The site on this target, an RNA polymerase alpha subunit C-terminal domain-containing protein from Bacteroidota, posed a mixed chemical problem. A helix bearing methionine, leucine and valine ran into a strongly acidic stretch, and the chain ended in two tryptophans, so oily, charged and aromatic surfaces lay close together.

Target sequence: MIMNKQAQTHPIATLETTVEFREACRKHGFETFEELLEIQSEDLTGKYCFSMHNLMEFVEIARKLGLEDEIKEGDWW

Starting nanobody: EVQLVESGGGTVQPGGSLRLSCEVSGTFSGIKSLGWDRQAPGKQRELVATINFLLIITYADSVKGRFAISRDKDKNTVYLEMNNLKPEDTAVYYCDVRYRGAVTGKVQHSWGQGTQVTVSS

Predicted structure:
Amino acid sequence: MIMNKQAQTHPIATLETTVEFREACRKHGFETFEELLEIQSEDLTGKYCFSMHNLMEFVEIARKLGLEDEIKEGDWW
Amino acid sequence: EVQLVESGGGTVQPGGSLRLSCEVSGTFSGIKSLGWDRQAPGKQRELVATINFLLIITYADSVKGRFAISRDKDKNTVYLEMNNLKPEDTAVYYCDVRYRGAVTGKVQHSWGQGTQVTVSS
């Protein structure tokens, strides 16, 4: 159990997601949504091979959980 | 903190064109989005155009096909190309940025002082 900076973590298995999103997460051993939030957006699509559809779903899930501001922007600017 | 300096406003005839510029400076740990708002006399401020960190561009319906947002990372500048200008485009145009503070780590929203665009015959 992680004693977190927020009140709790969000296991991916408990979230309403597409099958494709869960498979992308399982492929690289991601178990909690917070693990994805630690990764810069360009690494999700590059290193971890998330499709643009997976990335858009990640952003939407973050928005629903009130965690959109925690998404790392990377060096796009 | 972020500073925003707009330029390029002015008076043009209907059908004319203008290019607004916004130079972004200061300290931050990340940029969520950059864009342009406008406020006409007696109206609420409205979003005109934005580009976010996923490179998704959004325009207000009233300016689609006439305005184009772009950026030049090397010059730390975001632009708004405005074509086929109409009297209803008359407003003060504000550069806006949503950014992550370098110290707080929290997302903040900042606007520049604005630049006037006037479209009149």

All structures and binding effects described here were computed by a prediction model, and none was measured in a laboratory. Residues are numbered sequentially along each chain, not by an antibody scheme, and every replacement was made in the binder. "The parent" means the best design at that point.

## Binder positions 52 and 58

Replacing asparagine 52 with serine and threonine 58 with glutamate, both in CDR2, boosted predicted binding, and both were kept. Thr58 had no steady partner, whereas Glu58 formed a salt bridge with target Arg63. Position 52 stayed at the fringe, while binder Phe53 and Leu54 gained packing on the target helix. The charge pair plausibly helped, but neither replacement was tested alone.

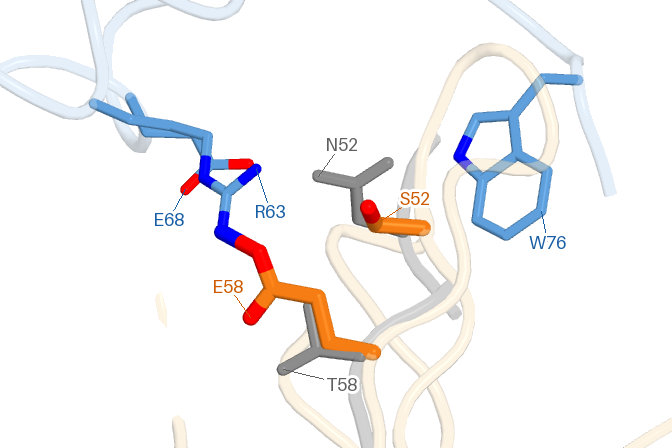
Asparagine 52 to serine and threonine 58 to glutamate near target Arg63, Glu68 and Trp76, with the old binder overlaid on the new pose, old side chains gray, new ones orange and target residues blue. Throughout, dashed lines are the polar contacts of just the one model drawn; a bond that most other predictions lack is treated as absent in the text.

## Binder position 54

The leucine 54 to methionine variant seemed, in the model, to bind less strongly than the parent, and was dropped. This CDR2 leucine had rested against target Leu55 and Met56; methionine reached target Met52 but gave up Met56. In this parent, the branched, less flexible leucine may have fitted the helix better.

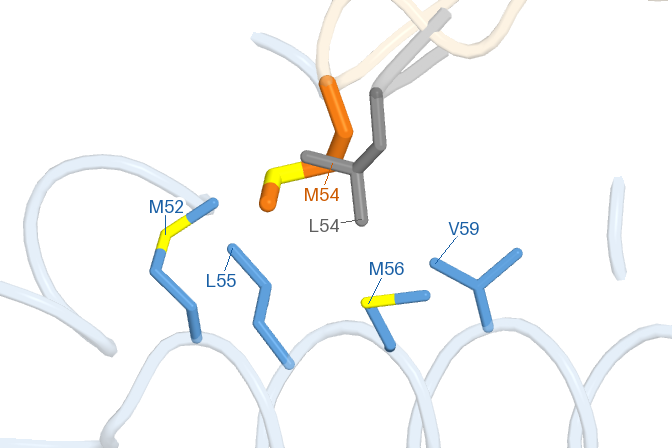
Leucine 54 to methionine, with target Met52, Leu55, Met56 and Val59.

## Binder positions 51 and 56

Set against the parent, the variant with isoleucine 51 to valine and isoleucine 56 to proline was predicted to bind tighter, and succeeded it. Val51 packed against target Trp76, which isoleucine had only grazed, while Pro56 made no steady contact. Binder Leu55 moved from target Trp76 to Val59 and Arg63, and binder Leu54 added target Met52. Together the replacements appeared to reseat CDR2 along the helix.

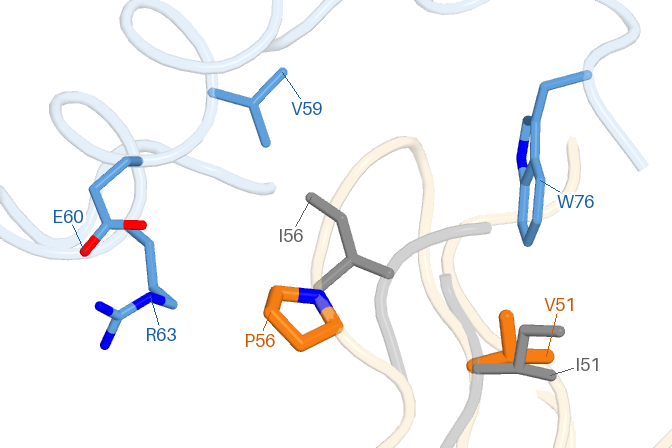
Isoleucine 51 to valine and isoleucine 56 to proline, with target Val59, Glu60, Arg63 and Trp76.

## Binder positions 28 and 109

Phenylalanine 28 to tyrosine and histidine 109 to arginine were evaluated together, and the call on predicted binding was favorable. Both were carried forward. In CDR1, Phe28 had by then no steady contact, whereas tyrosine, with its added hydroxyl, hydrogen-bonded to target Trp77. Position 109 in CDR3 engaged nothing steadily before or after, though a positive charge could have suited the acidic target from a distance.

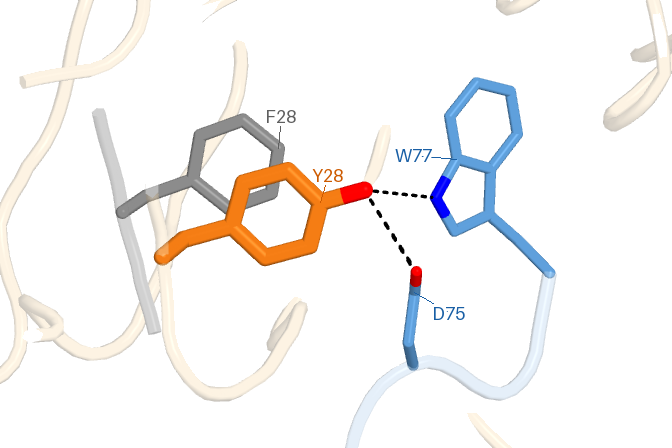
Phenylalanine 28 to tyrosine, with target Asp75 and Trp77.

## Binder position 33

Serine 33 to threonine basically left predicted binding as it was. Neither CDR1 residue held a target contact, so the extra methyl group presumably had little to act on. Serine stayed.

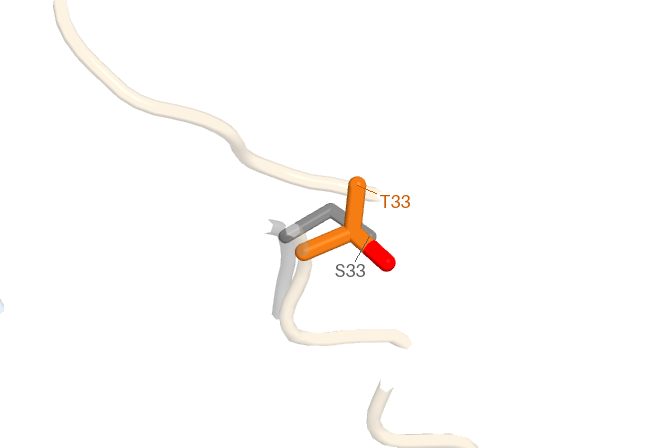
Serine 33 to threonine, with no target residue near enough to draw.

## Binder positions 32 and 56

The variant with lysine 32 to arginine and proline 56 to isoleucine appeared in the prediction to bind far less strongly than the parent, and was discarded. Lys32 in CDR1 had formed a salt bridge with target Glu73 and hydrogen bonds to the backbone of target Glu68, Asp69 and Ile71. The variant could not be placed reliably, so its contacts offered no explanation. Arginine's broad, flat end may not have fitted where lysine's compact ammonium group sat.

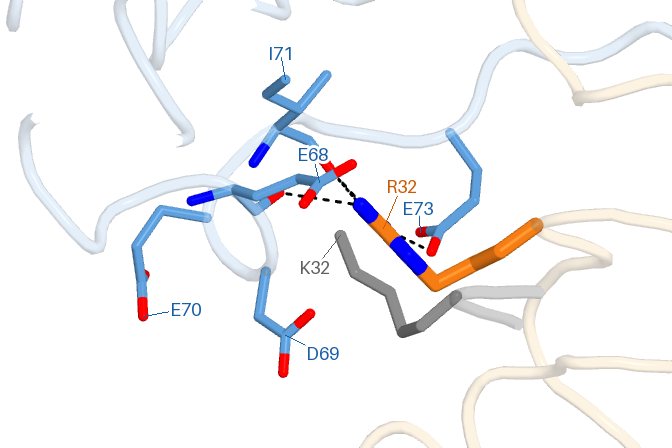
Lysine 32 to arginine, with target Glu68, Asp69, Ile71 and Glu73.

## Binder positions 32 and 98

Versus the parent, lysine 32 to arginine with arginine 98 to serine gave much weaker computed binding, and neither was kept. Arg32 made salt bridges with target Asp69 and Glu73 but none of lysine's backbone hydrogen bonds. In CDR3, Ser98 lost arginine's salt bridge to target Asp69. Charge alone may have been insufficient at position 32, although the loss at 98 could also have been responsible.

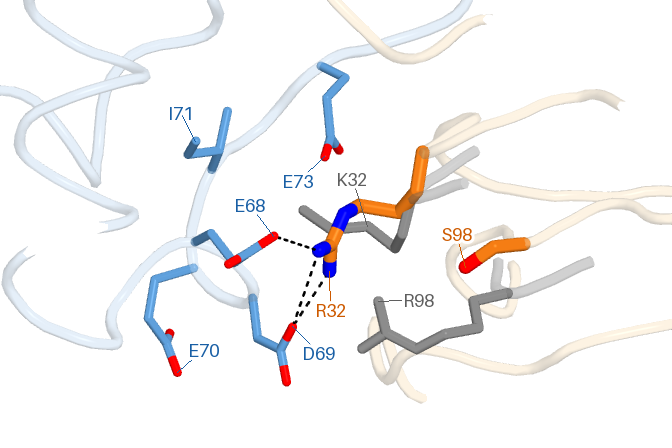
Lysine 32 to arginine and arginine 98 to serine, with target Glu68, Asp69, Ile71 and Glu73.

## Binder positions 29 and 54

Serine 29 to tryptophan with leucine 54 to glutamine was judged strongly unfavorable for modelled binding and set aside. Ser29 in CDR1 had only brushed target Gly74, while Leu54 had covered target Met52, Leu55, Met56 and Val59. No trustworthy pose emerged, so the cause remained open: a polar amide on an oily patch, a bulky ring in CDR1, or both.

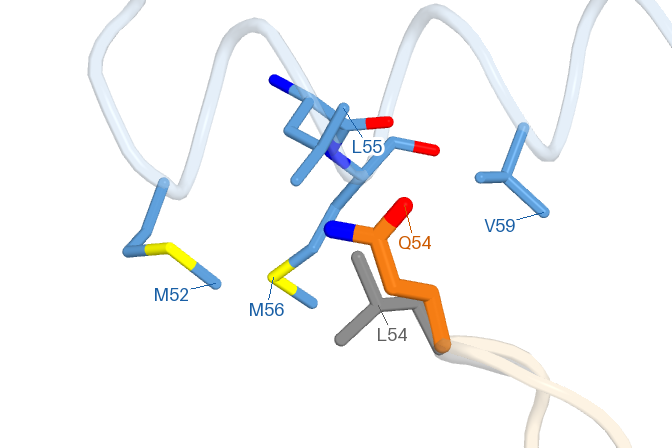
Leucine 54 to glutamine, overlaid on the parent's pose, with target Met52, Leu55, Met56 and Val59.

## Binder positions 28 and 34

Tyrosine 28 to arginine with leucine 34 to valine sharply reduced predicted binding, and the parent stood. Arg28 lost the hydrogen bond to target Trp77, and binder Lys73 lost its salt bridge with target Asp75. Val34 still touched that tryptophan, but with a shorter side chain. The two CDR1 changes probably loosened the hold on the target's tail.

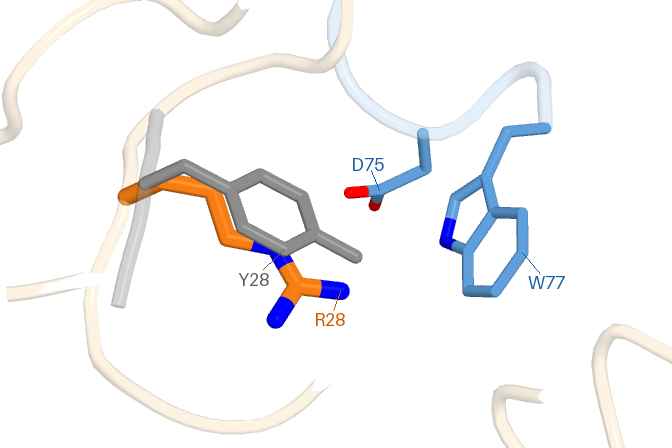
Tyrosine 28 to arginine, with target Asp75 and Trp77.

## Binder position 31

The isoleucine 31 to valine variant seemed, as modelled, to bind about as strongly as the parent, and was not adopted. Both CDR1 residues lay against target Trp76 and Trp77 and hydrogen-bonded through their backbone to target Gly74 and Trp76. Those contacts apparently did not need isoleucine's extra carbon.

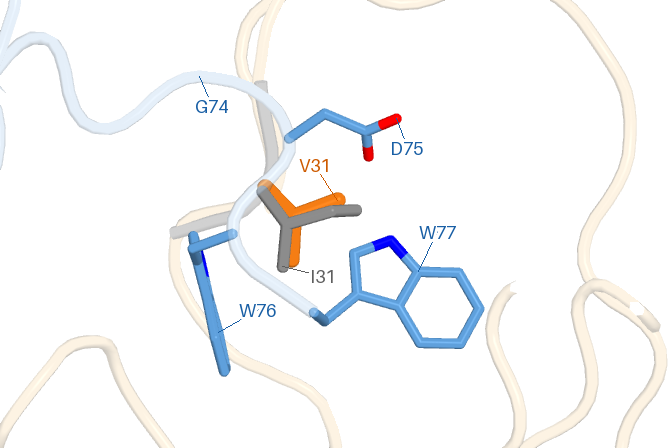
Isoleucine 31 to valine, with target Gly74, Asp75, Trp76 and Trp77.

## Binder position 103

The valine 103 to serine variant and the parent were predicted to bind about the same. This CDR3 position had no lasting target contact in either form, which probably made its polarity unimportant. Valine remained.

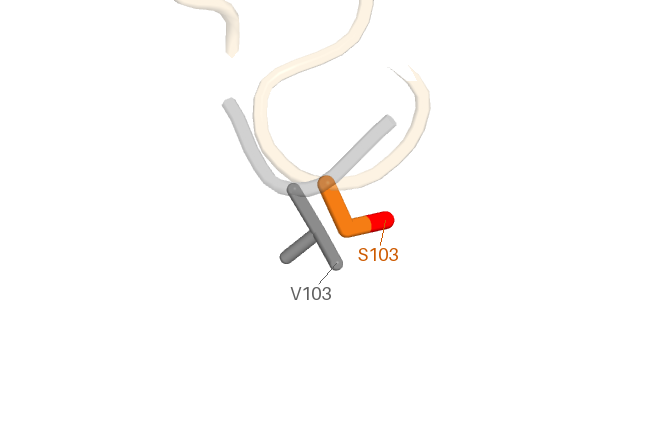
Valine 103 to serine, with no target residue within drawing range.

## Binder positions 32 and 58

For lysine 32 to leucine with glutamate 58 to threonine, the computed verdict on binding was strongly unfavorable, and both were dropped. Leucine still touched target Asp69, but a hydrocarbon could supply neither the hydrogen bonds to the target backbone nor the salt bridge to target Glu73. Glu58 had by then only a glancing contact with target Arg63 to lose, making position 32 the likelier cause.

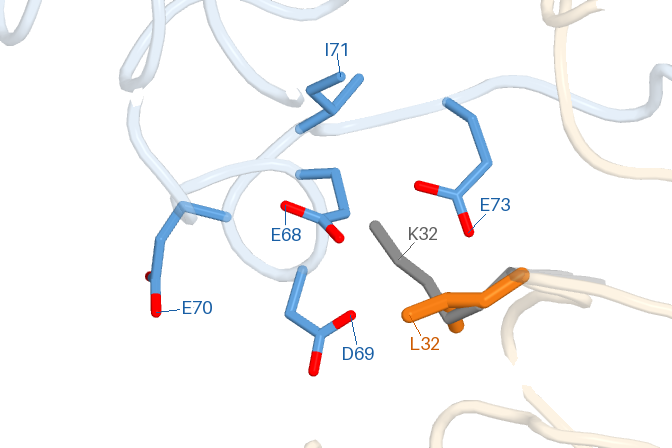
Lysine 32 to leucine, with target Glu68, Asp69, Ile71 and Glu73.

## Binder positions 28 and 55

Tyrosine 28 to asparagine with leucine 55 to proline greatly lowered expected binding, leaving the parent in place. Asn28 touched target Trp77 without a hydrogen bond. Pro55 lost leucine's packing against target Val59 and scarcely reached Arg63. Proline could also have strained CDR2, but the effects of the two replacements were not separable.

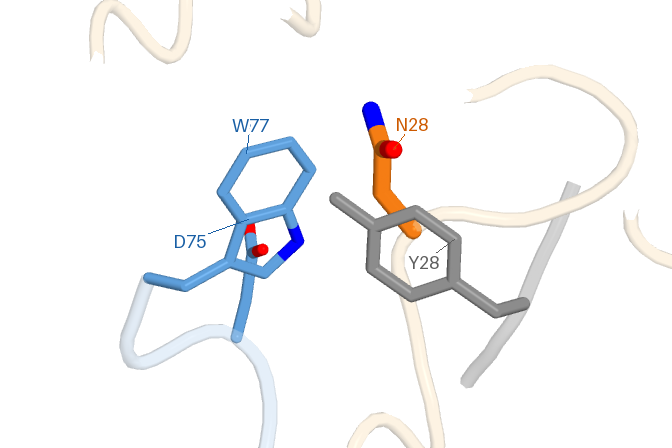
Tyrosine 28 to asparagine, with target Asp75 and Trp77.

## Binder positions 32 and 56 revisited

The variant with lysine 32 to leucine and proline 56 to isoleucine looked far weaker than the parent in predicted binding, and was rejected. Leu32 merely leaned on target Glu73, without lysine's polar bonds. Ile56 gained target Met56, but binder Leu54 lost it, and binder Leu55 swung from the helix back to target Trp76. That reversal suggested that Pro56 shaped the loop despite having no steady contact itself.

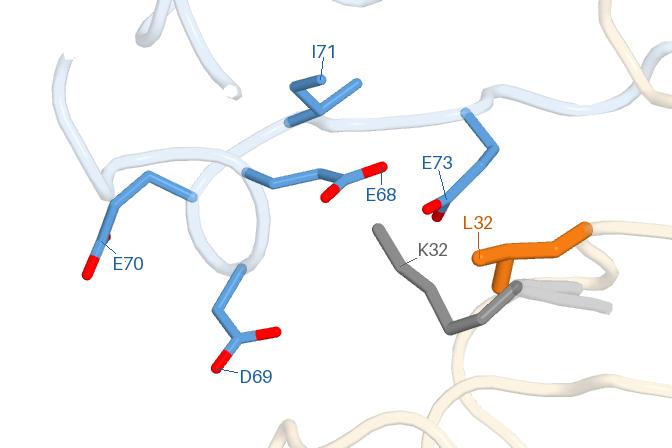
Lysine 32 to leucine, beside target Glu68 through Ile71 and Glu73.

## Binder positions 32 and 55

Compared with the parent, lysine 32 to leucine with leucine 55 to threonine gave much weaker modelled binding, and was not retained. Leu32 kept only packing against target Glu73, and the smaller, more polar Thr55 lost hold of the helix. Binder Tyr28 and Lys73 also lost their polar bonds to the target's tail, suggesting a disturbance across the interface.

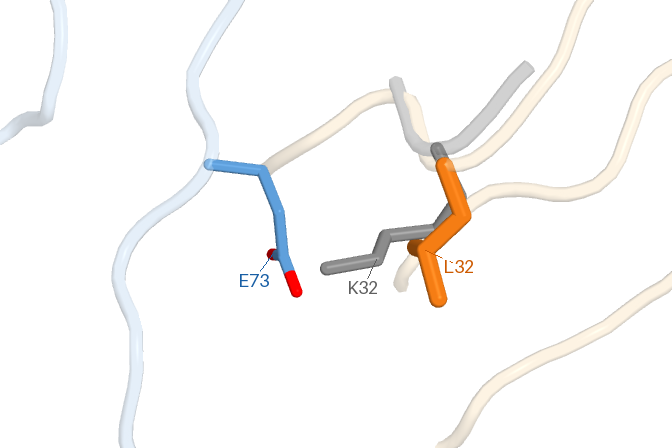
Lysine 32 to leucine near target Glu73, with the old binder overlaid on the new pose.

## Binder positions 28 and 54

Tyrosine 28 to lysine and leucine 54 to methionine were assessed together, and the predicted effect on binding was neutral. Neither was kept. Lys28 lay against target Trp77 without tyrosine's hydrogen bond, so that bond appeared dispensable here. Met54 preserved all of leucine's helix partners, including target Met56, which may explain why methionine was tolerated this time.

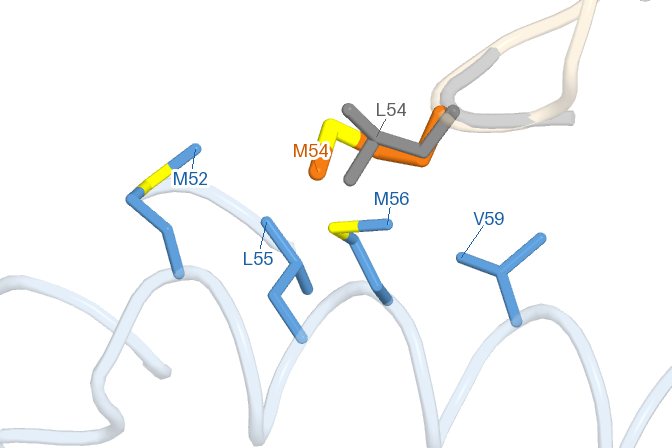
Leucine 54 to methionine, beside target Met52, Leu55, Met56 and Val59.

## Binder position 30

Glycine 30 to serine raised predicted binding and was kept. Glycine had skimmed target Gly74, and serine added only a light touch on target Glu73, while binder Lys32 lost its hydrogen bond to target Glu68. The contacts did not explain the gain; serine may have made CDR1 less flexible.

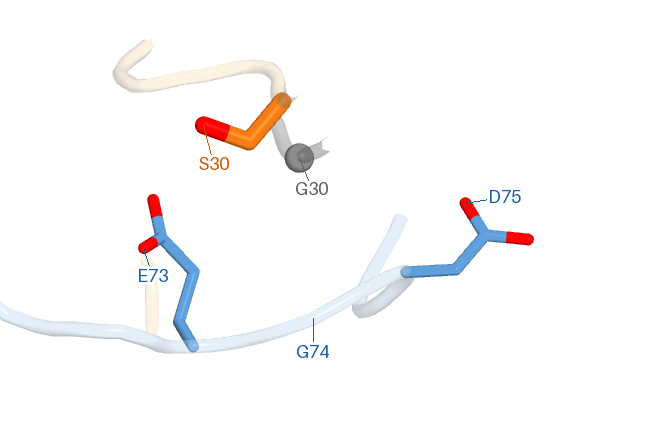
Glycine 30 to serine, with target Glu73, Gly74 and Asp75.

## The resulting design and the target's preferences

The Ser30 variant was the best overall, also carrying Tyr28, Val51, Ser52, Pro56, Glu58 and Arg109. It was predicted to bind far better than the starting nanobody, with a confidently modelled interface.

Final sequence: EVQLVESGGGTVQPGGSLRLSCEVSGTYSSIKSLGWDRQAPGKQRELVATVSFLLPIEYADSVKGRFAISRDKDKNTVYLEMNNLKPEDTAVYYCDVRYRGAVTGKVQRSWGQGTQVTVSS

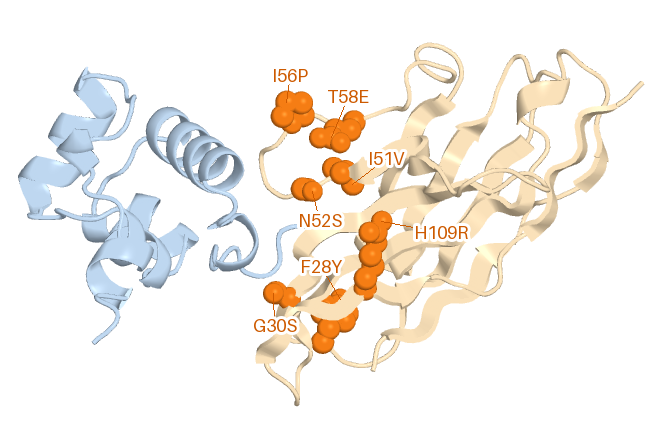
The final complex, with the target pale blue, the binder pale orange and side chains that differ from the start as orange spheres.

At the target's acidic stretch, the predictions favored lysine at binder position 32, pairing with target Glu73 while donating hydrogen bonds to the nearby backbone. Binder Arg98 and Arg100 supported it at target Asp69. Every variant with arginine or leucine at 32 fared far worse, although each carried a second replacement.

At the helix, they favored hydrophobic binder residues Phe53, Leu54 and Leu55, with Pro56 perhaps setting the loop's shape. Around the terminal tryptophans they favored a nonpolar lining of binder Val24, Leu34, Val51 and isoleucine or valine at 31, bordered by Tyr28 and the framework residues Arg71 and Lys73, with serine preferred over glycine at 30.

The changes to avoid, on the evidence of paired replacements, were removing binder Lys32, putting glutamine at 54 or threonine or proline at 55, and combining arginine at 28 with a shorter side chain at 34.